Q: How does a binder cover a site where greasy and charged side chains lie close together? This one, on a DUF5318 domain-containing protein from Corynebacterium, mixes aromatic rings and leucines with acids and arginines, across helices, strands and loops.

The target sequence is: MFTYQHEVSHEWQRRATLRAYHAGLVPKEELCDADFLLRAAAEHHGEASKRTCPICDRDMREVRWVYSEKLGRRTGTARSEAEIDTLVGEVGPITVHKVEVCPHCHWNHLLQEWTATPVR

The starting nanobody is: ELQLVESGGGLVQAGGSLTVSCAASGRLLFDYLNGWSRQAPGKERELVAVIYNMMGTRYADTVKGRFTISRDNAKNTLYLQMNSLKPEDTAMYYCAAGDDKGHTMDYWGQGTQVTVSG

This is the structural model for those sequences.
Amino acid sequence: MFTYQHEVSHEWQRRATLRAYHAGLVPKEELCDADFLLRAAAEHHGEASKRTCPICDRDMREVRWVYSEKLGRRTGTARSEAEIDTLVGEVGPITVHKVEVCPHCHWNHLLQEWTATPVR
Amino acid sequence: ELQLVESGGGLVQAGGSLTVSCAASGRLLFDYLNGWSRQAPGKERELVAVIYNMMGTRYADTVKGRFTISRDNAKNTLYLQMNSLKPEDTAMYYCAAGDDKGHTMDYWGQGTQVTVSG
């Protein structure tokens, strides 16, 4: 069992980025740059997002990425919360990033970061 | 350590077909996400096809319907069947492998040149 700690939300940055885009200061190509593997991982290892793409208004995916020096080759991989629980039990605290991805126009943005830590 | 060696490249007429192969050694391809990438002169390397263990395949839009990735686990060999080839498919084709839950490829072959004329 694990709990999320030290949440960092990127929603303010997301709104600022979209304001800059709509003002013509940032090109679509800079924002809609989700690469092939990110899109594939979101499809195969992610989950449906509750909200639509802010650029094209189509359905999006969300995916959780895990990072730790202790994870070795498993760092930078997409995991479910059940898998995160297993990993935290094995290696202790790990960093988790939640990212939204539009498979249609390739918009992507980091939504939240946490440290996943063992409960007892 | 996983080693990847491509073969089967060559010169082919537009509209033609070609199969490239990637022989793996040191580790089993089955234990990795496998893919094919290509790099045309002056362009960035791009993944065109991946095969997930037990979960299917995914293709770049530019090759979907024309290219087929497959793997023979007994021979530890990855294949890319390329049909309806176009001059813009001309590139060095690389075999690649990485963690099946990751977003990067960590192992790469030396590449095999495919040239489509006409």

A: It has to match both shape and chemistry, and a ranked series of variants lets us compare ways of doing so. All structures and outcomes here are computed predictions, with no binding measurements behind them. Each round mutates the template, meaning the best design so far. Residues are numbered sequentially along each chain, without an antibody numbering scheme.

Q: Round 1 is Gly102Asn, in the binder's CDR3 loop. What happens?

A: Gly102 only grazes target Ala41, Trp65, Gly76 and Thr77. The variant is predicted to bind more weakly. It has no reliable pose, so the reason is a guess: the loop may need glycine's small size or backbone freedom here.

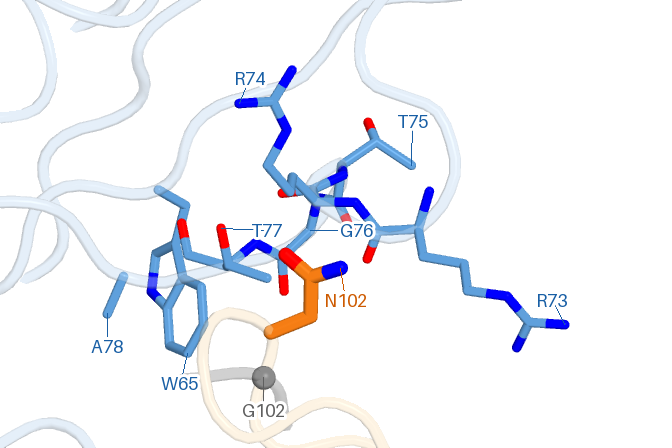
Gly102Asn is laid onto the template's pose, with the old residue gray, the new one orange, and target residues including Trp65, Gly76 and Thr77 blue. Here and below, any dashes link polar atoms that lie close in one sampled model; a bond that most other predictions lack is treated as absent in the text.

Q: What about round 2, Leu33Asn/Tyr59Arg/Asp99Asn/Tyr107Ile?

A: Binder Leu33 and Tyr59 brush target Leu37 and Phe36, respectively. In CDR3, Asp99 rests on target Thr77, and Tyr107 hydrogen-bonds to target Arg73. The combination is inferior by the score. Its placement is uncertain, and no single mutation can be blamed.

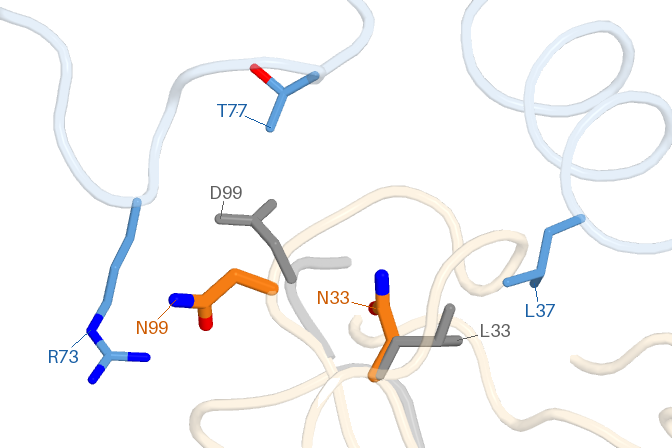
Asp99Asn and Leu33Asn are overlaid on the template's pose near target Leu37, Arg73 and Thr77.

Q: Round 3 reverses a charge with Lys101Asp. What does that lysine do?

A: From CDR3, it lies against target His45, Thr77 and the similarly charged Arg79. It also forms a salt bridge with target Glu83 and a backbone-to-backbone hydrogen bond with target Ala78. With aspartate, predicted binding is weaker. No dependable pose emerges, but a short acid would presumably give up both the packing and the Glu83 pairing.

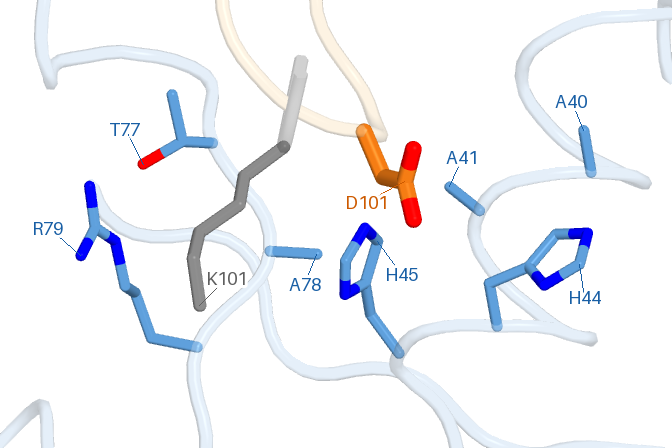
Lys101Asp is placed on the template's pose beside target His45, Thr77, Ala78 and Arg79.

Q: And His103Arg in round 4?

A: His103, also in CDR3, sits against target Leu37 and Trp65. This variant is predicted to bind far more tightly and becomes the template. Arginine keeps the Trp65 contact, meets target Leu38 and forms a salt bridge with target Asp35, while binder Asp99 loses its packing against Thr77. The gain probably comes from a long side chain that can lie along nonpolar surface and still bring a positive charge to the acid.

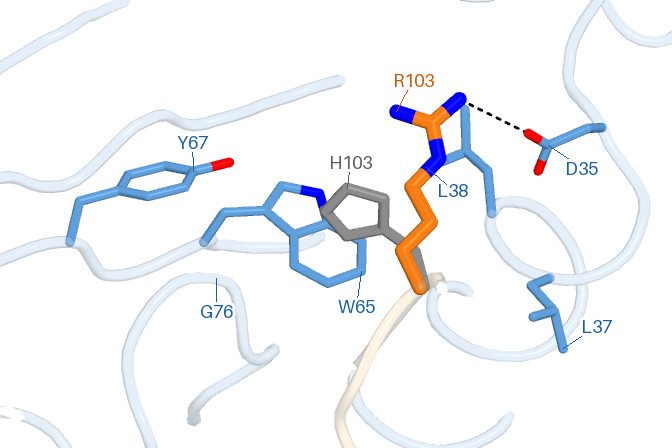
His103Arg is shown with target Asp35, Leu37, Leu38 and Trp65.

Q: How does Val50Tyr/Tyr52Thr/Arg58Lys/Lys101Leu fare in round 5?

A: The three CDR2 residues face a target helix: Val50 touches its Phe36, Tyr52 its Ala40 and His44, and Arg58 its Phe36 and Ala40, close to the positive Arg39. Binder Lys101 still pairs with target Glu83. By the score, the variant is far inferior. It cannot be placed reliably, and although leucine cannot form a salt bridge, the other mutations may matter as much.

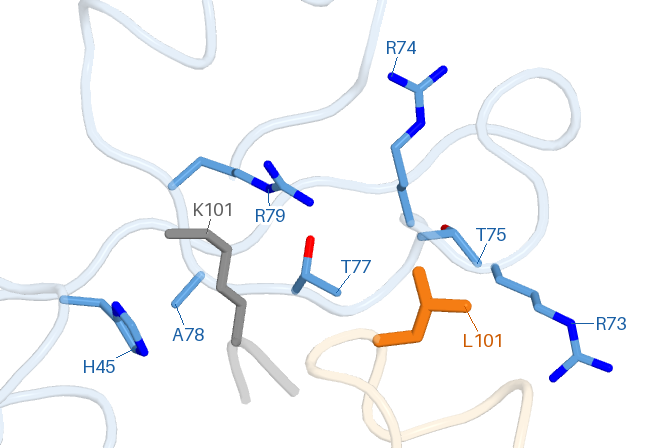
Lys101Leu is superimposed on the template's pose near target His45, Thr77 and Arg79.

Q: Round 6 takes Val50Tyr alone. What is the result?

A: Replacing the valine that touches target Phe36 gives much weaker predicted binding. Tyrosine contacts both Phe36 and target Ala40, but binder Arg58 loses its own Ala40 contact and its closeness to target Arg39. The larger ring may crowd its neighbour, so touching more of the target need not mean fitting better.

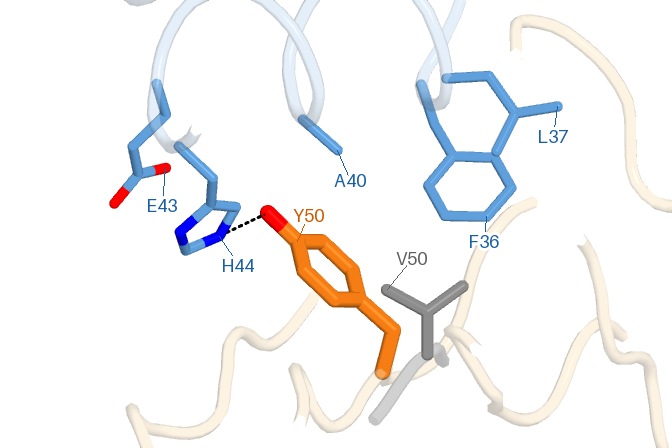
Val50Tyr appears with target Phe36, Leu37 and Ala40.

Q: Round 7 returns to Lys101Asp, now alongside binder Arg103. How does it compare?

A: The lysine has the same partners as before, including target Ala78 and Glu83. The mutant is far inferior by the score. Its pose is unresolved, though losing a long, positive side chain remains a plausible cause.

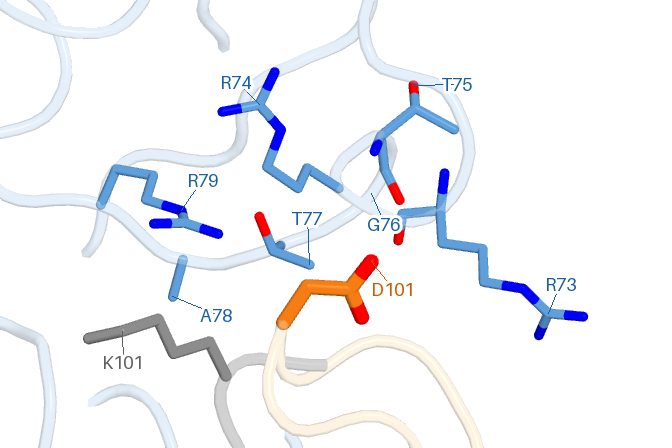
Lys101Asp is laid onto the template's pose by target Thr77, Ala78 and Arg79.

Q: What does Thr104Trp do in round 8?

A: Thr104, in CDR3, makes only glancing contact with target Leu37. The tryptophan variant is predicted to bind much more weakly. No trustworthy pose shows why, but the bulky ring may not fit or may reshape the loop.

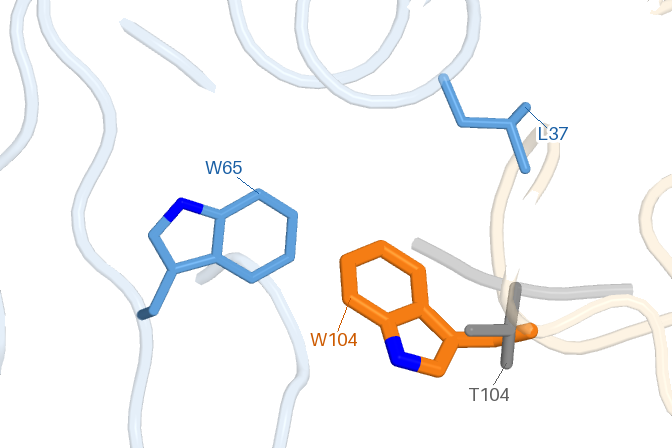
Thr104Trp is overlaid on the template's pose near target Leu37 and Trp65.

Q: And Gly102Trp in round 9?

A: In this template, the glycine skims target Trp65, Gly76 and Thr77. Tryptophan proves far inferior by the score, with no settled pose. Together with the asparagine result, this suggests a position with little tolerance for a side chain.

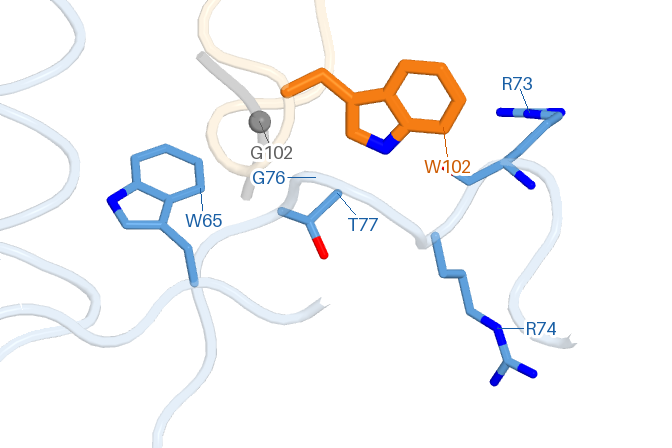
Gly102Trp is shown with target Trp65, Gly76 and Thr77.

Q: Round 10 combines Val50Leu/Tyr52Leu/Met55Tyr/Asp99Leu. Where do those sit?

A: Binder Val50 meets target Phe36, Tyr52 meets target Ala40 and His44, and Met55 leans on that same histidine. Asp99 lightly touches target Arg73 and Thr77. Predicted binding is much weaker. Without a credible pose the effects cannot be separated, but these largely nonpolar replacements do not appear to suit the site as a set.

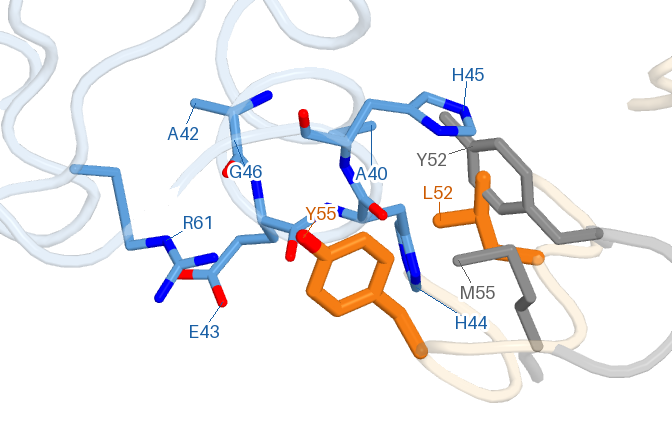
Met55Tyr and Tyr52Leu are placed on the template's pose near target Ala40, Glu43, His44 and His45.

Q: What about Met105Gln in round 11?

A: Met105, in CDR3, lies against target Leu37. With glutamine, the design is predicted to bind far more weakly. Its placement is unclear, but since the two side chains are similar in length, the likely cost is putting a polar amide against a leucine.

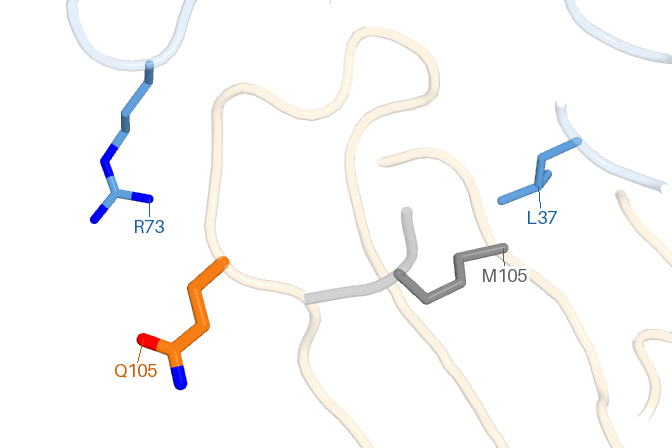
Met105Gln is superimposed on the template's pose with target Leu37 and Arg73.

Q: Round 12 is Lys101Glu. How does a longer acid behave?

A: It replaces the lysine that runs past target Arg79 to Glu83, and the result is far inferior by the score. There is no reliable pose to inspect. Glutamate restores some of the length that aspartate lacks, which points toward charge as part of the problem.

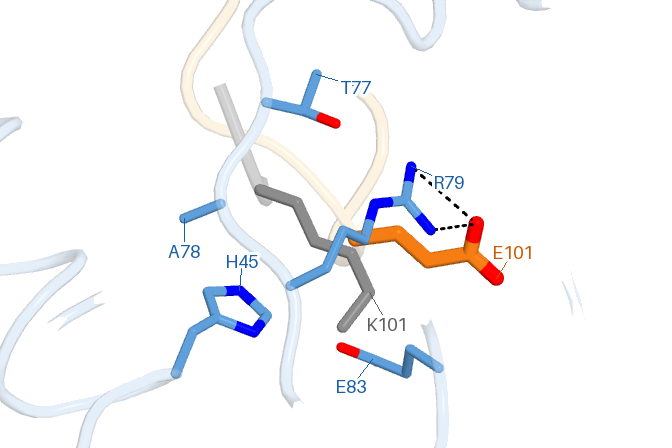
Lys101Glu appears with target His45, Arg79 and Glu83.

Q: And round 13, Tyr52His/Lys101Ser/Thr104Val/Met105Leu?

A: Binder Tyr52 contacts target Ala40 and His44, while Lys101 pairs with target Glu83. Met105 rests on target Leu37, which Thr104 just brushes. This variant is expected to bind much more weakly. Several contact residues change together and no clear pose results, so the cause stays open.

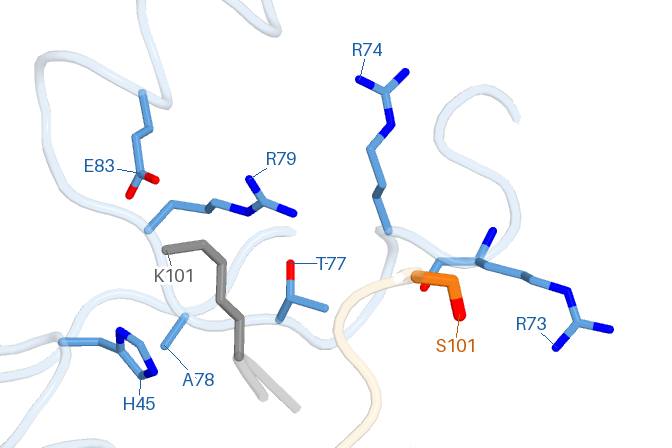
Lys101Ser is laid onto the template's pose near target Thr77, Arg79 and Glu83.

Q: Round 14 is Met54Asp. What does that methionine touch?

A: It sits in CDR2 with no consistent target contact. The variant is far superior by the score and becomes the template, retaining Arg103. Asp54 hydrogen-bonds to target His44, and binder Tyr52 gains a hydrogen bond to the backbone of target Ala40. Meanwhile, binder Met55 leaves His44, and Arg58 moves away from target Phe36 and Arg39. A carboxylate is a good acceptor for a histidine's ring NH, and the new bonds plausibly outweigh the lost packing.

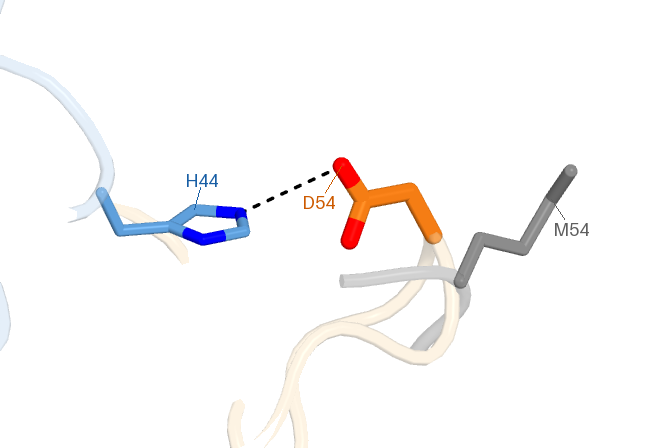
Met54Asp is shown beside target His44.

Q: What happens with Lys101Arg in round 15?

A: Lysine still touches target His45, Thr77 and Arg79, and bonds with Ala78 and Glu83. Predicted binding is about unchanged, so the template keeps lysine. Arginine preserves those interactions and adds packing against Ala78, but brings its charge close to Arg79. Either long, positive side chain seems to serve.

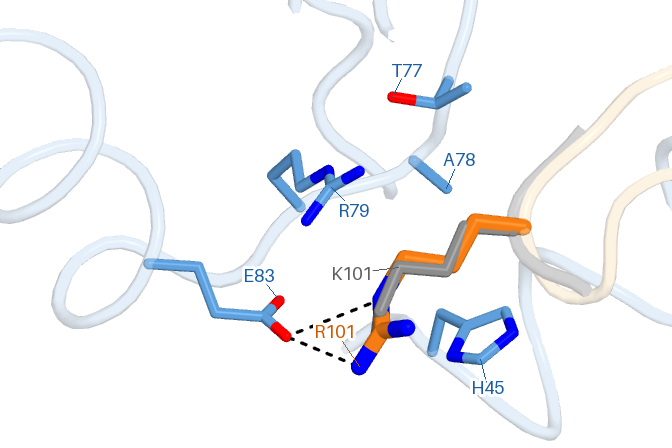
Lys101Arg appears among target His45, Thr77, Ala78, Arg79 and Glu83.

Q: How about Tyr32Ile/Tyr59Ala/Asp100Tyr/Arg103Lys in round 16?

A: Binder Tyr32, in CDR1, has no stable target partner, Tyr59 grazes target Phe36, and Asp100 makes a backbone hydrogen bond with target His45. Arg103 engages target Asp35, Leu38 and Trp65. The set is predicted to bind far more weakly and has no dependable pose. Lysine keeps the charge at 103, but the accompanying mutations prevent a verdict on whether it can replace arginine.

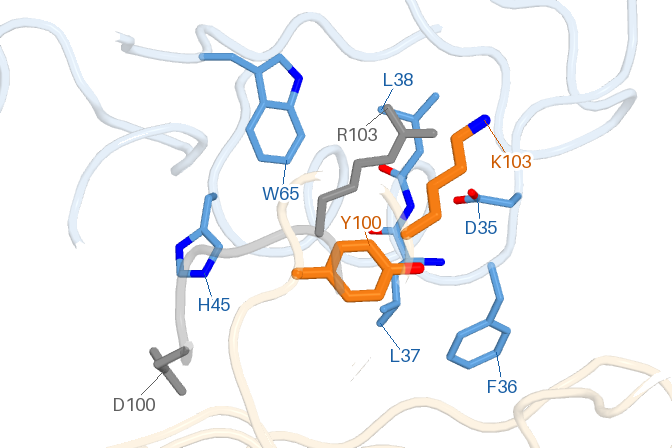
Arg103Lys and Asp100Tyr are overlaid on the template's pose near target Asp35, Leu38, His45 and Trp65.

Q: Round 17 puts Lys101Asp into the template carrying Asp54. What follows?

A: The lysine again starts out paired with target Glu83 and lying against His45, Thr77 and Arg79. By the score, aspartate is far inferior. This time there is a pose: it keeps the Thr77 contact and the backbone bond to target Ala78, and even forms a salt bridge with Arg79. That apparently cannot repay the loss of the Glu83 bridge and the packing against His45 and Arg79.

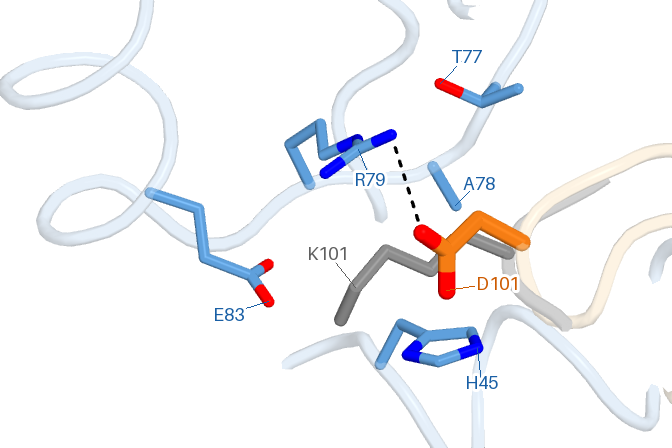
Lys101Asp is shown with target Thr77, Ala78, Arg79 and Glu83.

Q: And Phe30Ser/Asn53Val/Met55Gly/Arg58His in round 18?

A: Phe30 in CDR1, and Asn53 and Met55 in CDR2, have no persistent target contacts. Arg58 touches target Ala40 and Glu43, forming a salt bridge with the latter. The variant is predicted to bind more tightly and becomes the template. His58 gives up the bridge but nestles against target Phe36, Ala40 and Glu43, while the other three still lack steady contacts. A compact ring may suit this helix face, though the other mutations could help by altering loop shape, so none earns sole credit.

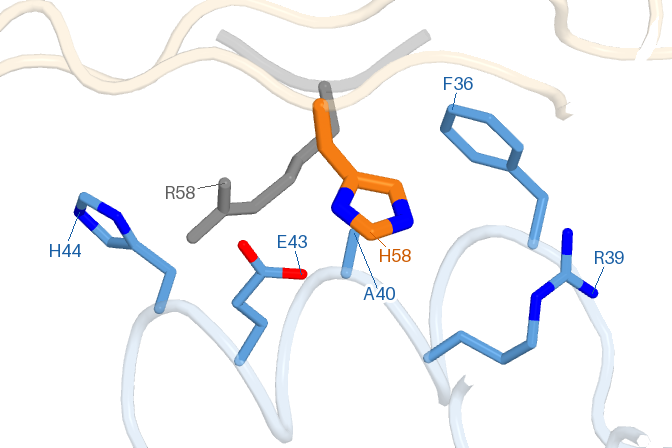
Arg58His appears with target Phe36, Ala40 and Glu43.

Q: Which design ranks best overall?

A: The one carrying Phe30Ser/Asn53Val/Met54Asp/Met55Gly/Arg58His/His103Arg. It is predicted to bind far more tightly than the start, and its interface is modelled with confidence.

Its sequence is: ELQLVESGGGLVQAGGSLTVSCAASGRLLSDYLNGWSRQAPGKERELVAVIYVDGGTHYADTVKGRFTISRDNAKNTLYLQMNSLKPEDTAMYYCAAGDDKGRTMDYWGQGTQVTVSG

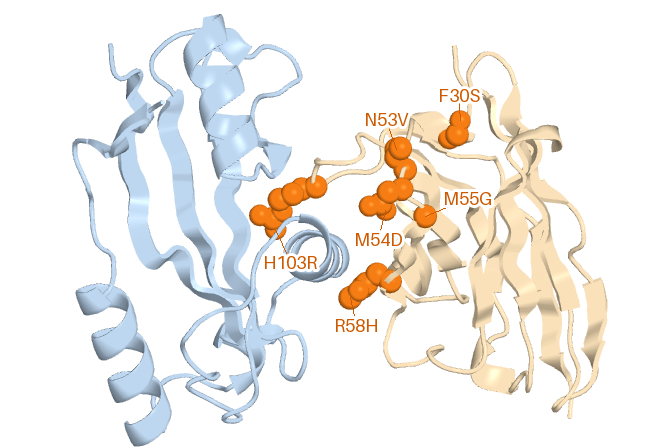
The whole final complex shows the target in pale blue and the binder in pale orange, with side chains that differ from the start as orange spheres.

Q: So what does this target want from a binder?

A: The predictions favor nonpolar cover for target Phe36 and Leu37, supplied by binder Val50, Met105 and the framework residues Leu47 and Ala60. Along the same helix, binder Tyr52 packs and hydrogen-bonds to the backbone of target Ala40 and Ala41, His58 adds packing, and Asp100 makes a backbone hydrogen bond with target His45.

The clearest preferences are for arginine at binder position 103, reaching target Asp35; aspartate at 54, bonding to target His44; and lysine or arginine at 101, pairing with target Glu83. The predictions also favor keeping binder Gly102, and avoiding an acid at 101, tyrosine at 50, tryptophan at 104 or a polar amide at 105.